# Mutating a minibinder against a DUF985 domain-containing protein

The target is a DUF985 domain-containing protein: MTALPGWAADLGMSPHPEGGWYAETWRSDLTIPQDALSDGYAGPRSAGTAILFLLMPGQESAWHTVRSAEMWLYHRGSPLLLEVGAEMIDTTTHLLGADIVAGQRPQVLVPPGHWQRARPRDDEPTLVSCVVVPGFDFTDFTMHT

The minibinder starts as: MTKEEMKEAAEFMYDYFKEQGYEEGAFFAFKLIEVIEKSDDLELLEKHLENQRAYFEDFKAKQ

Predicted starting complex, target first:
């Protein structure tokens, strides 16, 4: 039984296949042609995209990769445990959040093609943005088997 | 659920998205089928299926 918190009700969010809730807030009108992209892109891409992303306590963004680089930006709620690695073992765990003195960071970059997984640290929802450059396309997404 | 039941659910979603011409939905459902075929981790598979089902139901609600 997954429900949005009241403060998130007006954000126009939908469930995401990786878990959590999202709303796309930006898709650049600038298009990068396929021949200007590295190998593996199946077509042209927007120069960049952004979503708001919400994880409720007990939800997680499941292990996945995105072909493009992805920046996670903290907004509110629980600090977020974000695991990143070239493989799903020996990963680095980042604490995405506002308390810089405590070692939290409000931005974390996931390199292209790296595995990532995320969940709220505390029993509170986490709201972030995710910016993908070149812009997100579903064909660039891979989920863990 | 059994893996066969999970696969049948994913195949249903795949067929539905294909019928609607929604390439994104069909892609994610196809990826889920691949995950179900390759993994024996039922807890992981149930989480993936739950996420995909929520995505699918949201798509249907907006038709």
């Amino acid at each position: 039984m997954t429900a949005l918190p009241g403060w998130a009700a007006d954000l126009g969010m939908s469930p995401h296949p990786e878990g959590g809730w999202y709303a796309e807030t930006w898709r650049s009108d600038l298009t990068i042609p396929q021949d200007a992209l590295s190998d593996g892109y199946a077509g042209p891409r927007s120069a960049g995209t952004a979503i708001l992303f919400l994880l409720m306590p007990g939800q997680e963004s499941a292990w996945h990769t995105v072909r493009s680089a992805e920046m996670w930006l903290y907004h509110r709620g629980s600090p977020l445990l974000l695991e990143v690695g070239a493989e799903m073992i020996d990963t680095t765990t980042h604490l995405l959040g506002a308390d810089i003195v405590a070692g939290q960071r409000p931005q974390v970059l996931v390199p292209p093609g790296h595995w990532q997984r995320a969940r709220p640290r505390d029993d509170e929802p986490t709201l972030v943005s995710c910016v993908v450059v070149p812009g997100f396309d579903f064909t660039d997404f891979t989920m863990h088997t | 659920m059994t893996k066969e039941e999970m696969k049948e659910a994913a195949e249903f979603m795949y067929d539905y998205f294909k019928e609607q011409g929604y390439e994104e939905g069909a892609f994610f459902a196809f990826k889920l089928i691949e995950v179900i075929e390759k993994s024996d981790d039922l807890e992981l598979l149930e989480k993936h299926l739950e996420n995909q089902r929520a995505y699918f139901e949201d798509f249907k609600a907006k038709q």

All structures and effects described here come from a prediction model rather than from measurement, and real binding may differ.

## The second helix and the target's aromatic residues

Does F28R weaken or strengthen the binder's grip on the target? It is predicted to weaken it severely. F28, on the binder's second helix, rests against the target's P17, F138 and F141, and with arginine the model cannot place the binder reliably. A charged side chain probably suits these nonpolar rings poorly. The starting design remains the parent sequence, the best so far, on which each step builds.

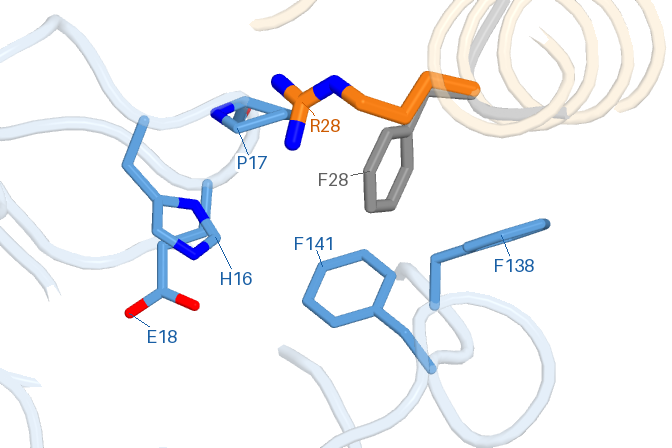
F28R laid onto the parent's pose near target P17, F138 and F141, with the old side chain gray, the new one orange and target residues blue. Dashes in these pictures mark polar contacts in a single prediction; the discussion ignores those that don't recur across predictions.

If we introduce E24R and Q52R together, should we expect the binder to improve? No, we should expect a steep decline. The binder's E24 lies against target F138, while its Q52, on the third helix, only grazes target P17. The pair adds considerable positive charge and leaves no dependable docking to inspect, so we cannot tell which arginine is responsible.

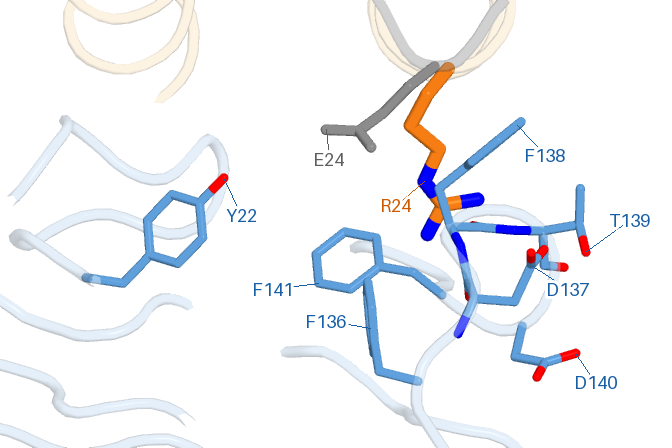
E24R overlaid on the parent's pose, near target F136, D137, F138 and F141.

What does F28Y do to the interaction with the target? It tightens the predicted interaction. Tyrosine keeps the aromatic ring and meets the same target residues, P17, F138 and F141. Its hydroxyl makes no identified hydrogen bond to the target, so the contacts do not explain the gain. Y28 enters the parent sequence.

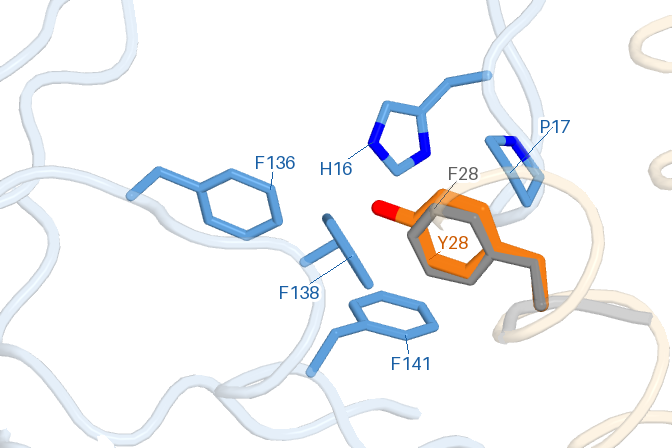
F28Y among target H16, P17, F136, F138 and F141.

## The third helix and the target's S14 to P17 stretch

Hypothetically, would A54Q with D58T make the binder worse or better? Much worse, the model predicts. In the parent sequence, binder residues A54 and D58 both touch target P15, and D58 hydrogen bonds to target S14. The variant has no trustworthy placement. Glutamine may crowd the proline, or threonine, uncharged and less comfortable in a helix, may be a poor substitute for aspartate; this step cannot separate the two.

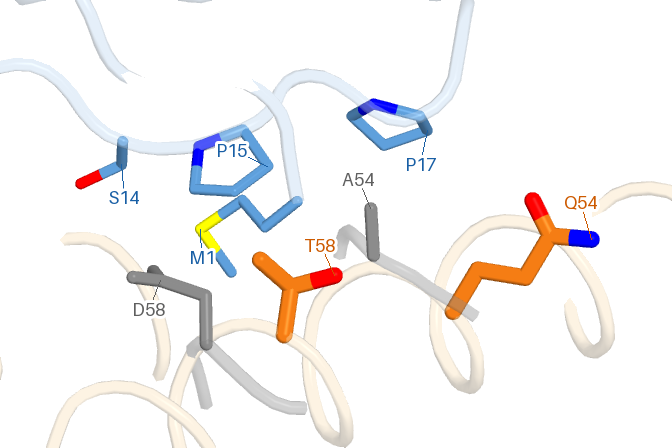
A54Q and D58T beside target S14, P15 and P17.

Frankly, is K47H plus D58K bad news for binding? Yes, predicted binding suffers badly. The binder's K47 only brushes target E60, whereas lysine at 58 reverses a charge and removes the carboxylate that accepts a hydrogen bond from target S14. That makes D58K a tempting suspect, but the variant's position on the target is uncertain and neither mutation is tested alone.

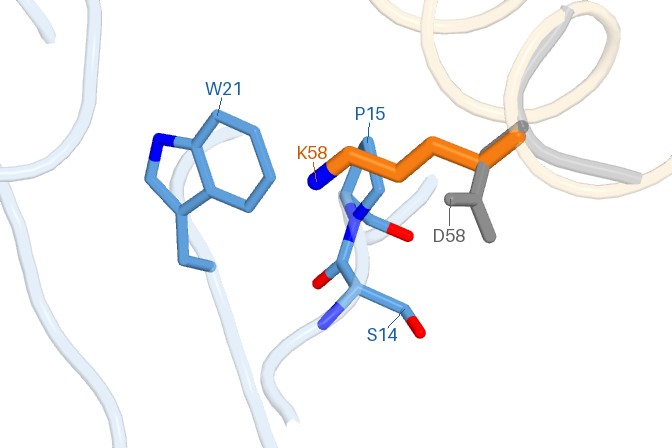
D58K superimposed on the parent's pose, near target S14, P15 and W21.

Does the Q52H variant outperform the parent sequence? No, its predicted binding falls far short. The binder's Q52 has only a glancing contact with target P17, yet with histidine in this sequence the model finds no convincing arrangement of the complex. So faint a contact does not account for so large a drop, and Q52 stays.

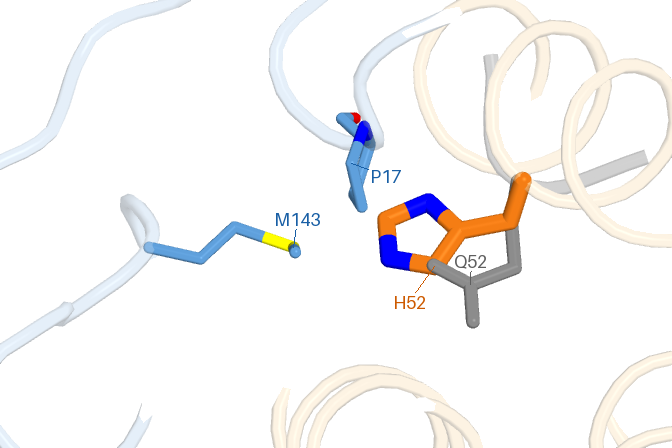
Q52H laid onto the parent's pose, with target P17 and M143.

## Around the target's P17 loop

Would you say Y28M weakens or strengthens the grip? It weakens the predicted grip sharply. Methionine at binder position 28 still reaches target P17 and F141 but loses F138. Since phenylalanine and tyrosine both reach all of these, we can infer that being nonpolar is not enough here: a broad, rigid ring seems to span the patch better than a thin, flexible chain.

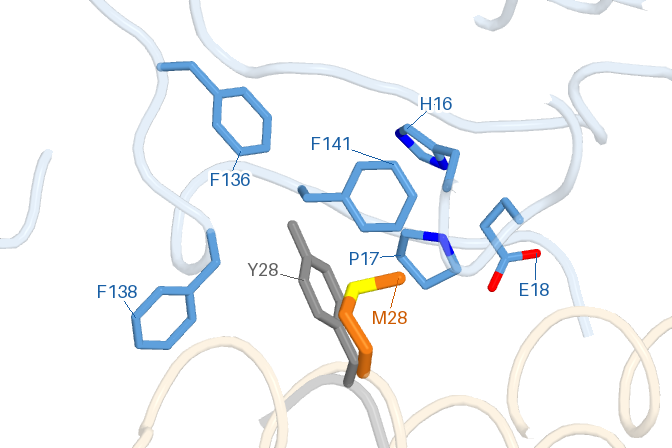
Y28M with target P17, F136, F138 and F141.

If we make N51M, should we expect an improvement? No, expect a large decline. N51, on the binder's third helix, lies against target E18 and G19 and hydrogen bonds to the E18 backbone. Methionine keeps the touch but cannot replace that bond. Elsewhere, binder V35 loses target M143 and binder D58 loses its bond to target S14. A compact polar side chain plausibly suits this loop's exposed backbone better.

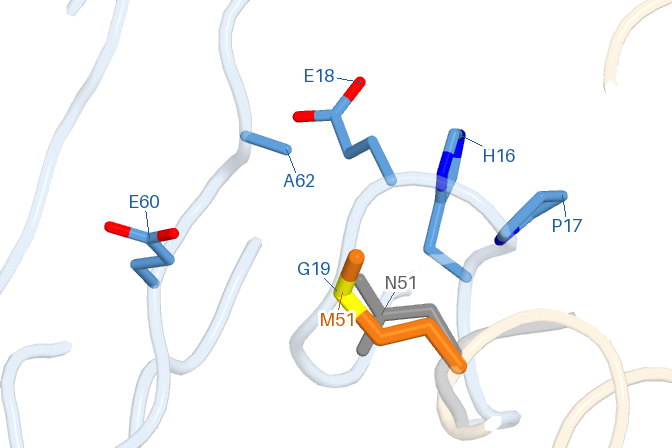
N51M beside target P17, E18 and G19, with E60 and A62.

What does Y55F do to the interaction? In the prediction, it loosens it drastically. Y55, on the binder's third helix, sits against target P17, a common pairing of aromatic ring and proline. Phenylalanine removes only the hydroxyl, yet the binder no longer docks with any certainty. That hydroxyl has no identified bond to the target, so the contacts leave the loss unexplained.

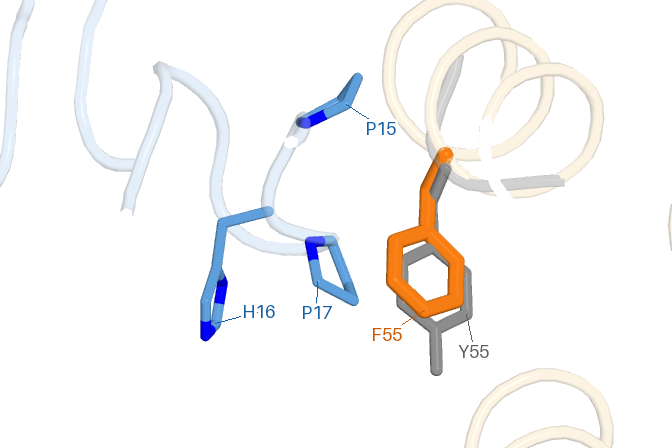
Y55F overlaid on the parent's pose, by target P15, H16 and P17.

Would Y28W make the binder worse or better at binding? Neither, as far as the model can tell. Tryptophan preserves the contacts with target P17, F138 and F141, supporting the idea that this position wants an aromatic ring. Elsewhere, binder L44 slips off target H144 and binder D58 loses its bond to target S14. The larger ring brings no net gain, so Y28 stays.

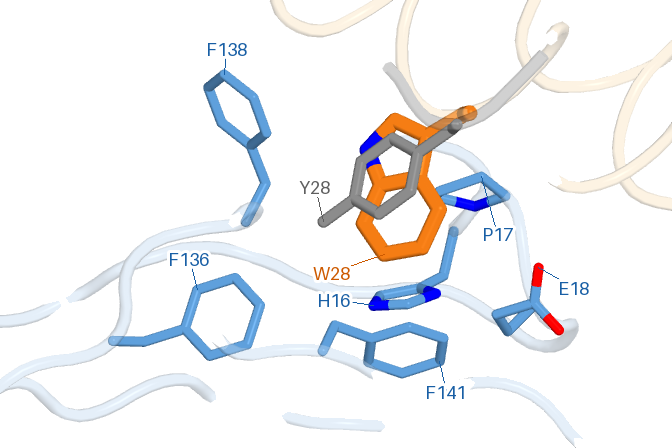
Y28W among target P17, F136, F138 and F141.

## The edges of the interface

Is K38L together with A54Y bad news? Yes, predicted binding suffers heavily. The binder's K38 lies against T145, the target's last residue, and its A54 against target P15. With both replaced, the model cannot settle on a binding mode. Position 54 has now been enlarged in two failing variants, which hints at limited room, but each carries another mutation that could be the cause.

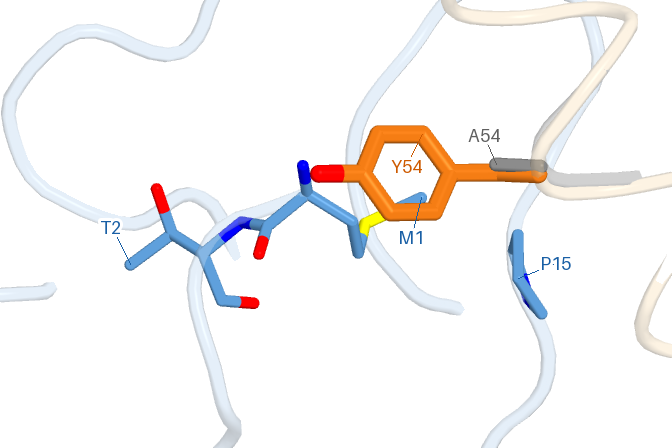
A54Y superimposed on the parent's pose, near target M1, T2 and P15.

Does the E24A variant outperform the parent sequence? No, it is predicted to underperform by a wide margin. The binder's E24 leans on target F138, and shortening it to alanine leaves the docking in doubt. Glutamate's methylene groups may cover the ring, but the variant carrying the long arginine also fares badly, so the negative charge may matter too.

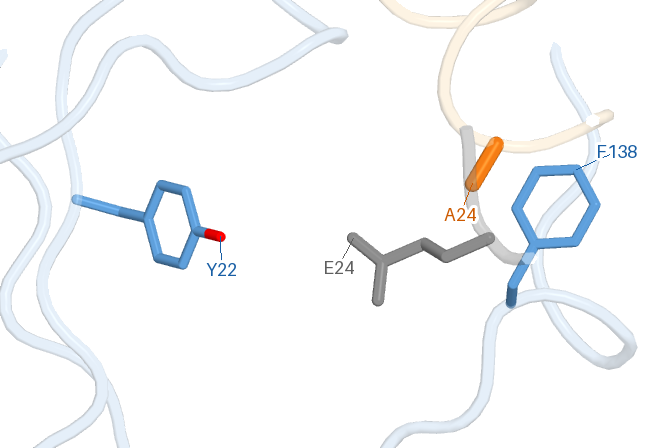
E24A next to target Y22 and F138.

## The target's F141 to M143 strand and the binder's first helix

Does K31Q weaken or strengthen the binder's hold? It strengthens it, according to the prediction. K31, on the binder's second helix, hardly reaches target F141, whereas Q31 hydrogen bonds to the backbone of target F141 and M143. An amide can both donate and accept hydrogen bonds, which probably suits the edge of a strand. Binder L32 also gains target M143 and binder K47 gains target E60, although the bond from binder D58 to target S14 drops out. Q31 joins the parent sequence.

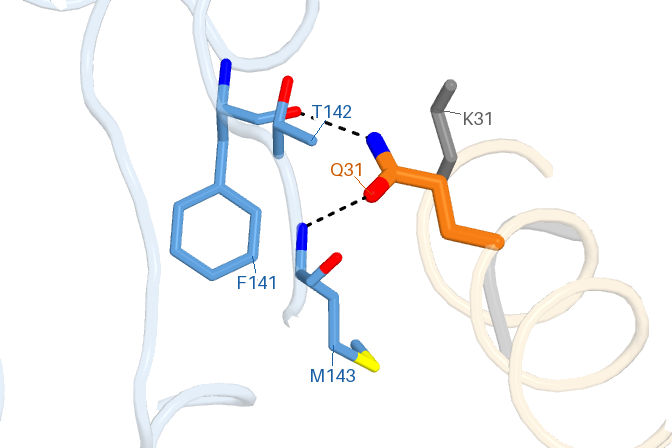
K31Q alongside target F141, T142 and M143.

If we introduce M13I and Q52H together, should we expect the binder to improve? Yes, an improvement is expected. Where binder Q52 only skimmed target P17, H52 lies against both P17 and M143, and binder N51 now touches P17 too. Binder V35 and L44 lose target H144, and binder K47 loses target E60. Position 13, on the first helix, has no lasting target contact as either residue.

Recall that Q52H alone was predicted to be very harmful before Q31 arrived. Perhaps Q31 steadies the strand contact so that histidine fits, or I13 adjusts the binder's own fold. Neither new mutation can take the credit alone, and both are carried forward.

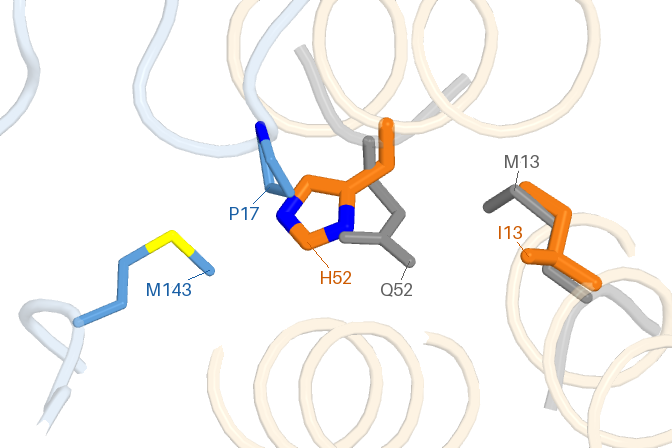
Q52H and M13I, with target P17 and M143.

What does E8A do to the interaction? Nothing notable; the predicted interaction holds. Position 8, on the binder's first helix, makes no persistent contact with the target as glutamate or alanine, which probably explains the tolerance. Binder E23 picks up a contact with target F138 without evident benefit, and the parent sequence keeps E8.

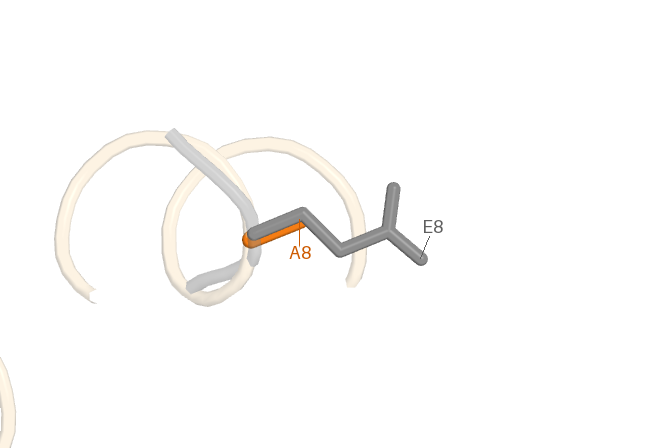
E8A, with no target residue close enough to be drawn.

Would H48R make the binder worse or better? Neither, in the model's estimate. H48, on the binder's third helix, rests against target M143. The longer arginine keeps that contact and extends to target A62, but touching more of the target does not guarantee stronger binding. H48 stays.

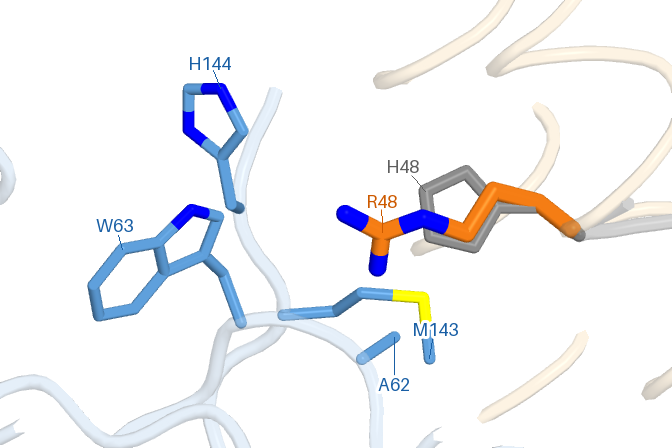
H48R near target A62, W63, M143 and H144.

## What this target wants from a binder

The best design carries M13I, F28Y, K31Q and Q52H. It is predicted to bind far better than the start, with a confidently modelled interface.

Its sequence is: MTKEEMKEAAEFIYDYFKEQGYEEGAFYAFQLIEVIEKSDDLELLEKHLENHRAYFEDFKAKQ

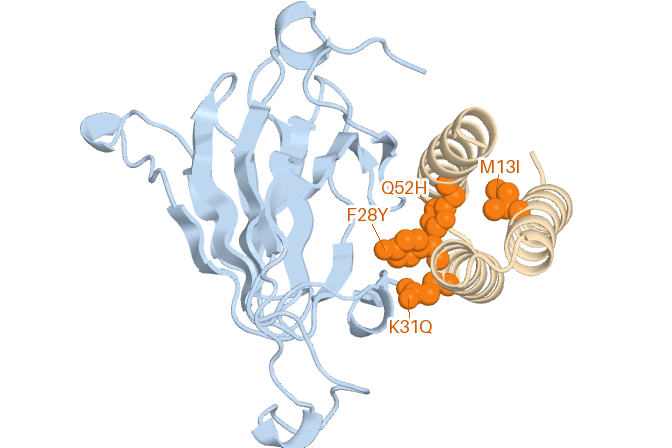
The final complex, with the target pale blue, the binder pale orange and the side chains that differ from the start as orange spheres.

On the binder's second helix, the predictions favor an aromatic ring at 28 against target P17, F138 and F141, with tyrosine and tryptophan about equal and ahead of phenylalanine. They favor glutamine at 31 to pair with the backbone of target F141 and M143, and glutamate at 24 against target F138. Binder F27, L32, V35 and K38 extend this face from target F138 to T145, though none is tested alone.

On the third helix, they favor tyrosine at 55 against target P17 and asparagine at 51, which ends up against target P17 and G19 without its earlier backbone bond. Histidine at 52 bridges target P17 and M143, but is favored only in the company of Q31 and I13. Position 48 accepts histidine or arginine against target M143. Binder A54 and D58 meet target P15, and D58 and K62 hydrogen bond to target S14 in the final model. Keeping A54 and D58 is prudent, although they are changed only in paired mutations and the D58 bond comes and goes.

The predictions argue against arginine or methionine at binder position 28, alanine at 24, methionine at 51 and phenylalanine at 55. They also caution against assuming that a mutation will behave the same way in a different parent sequence.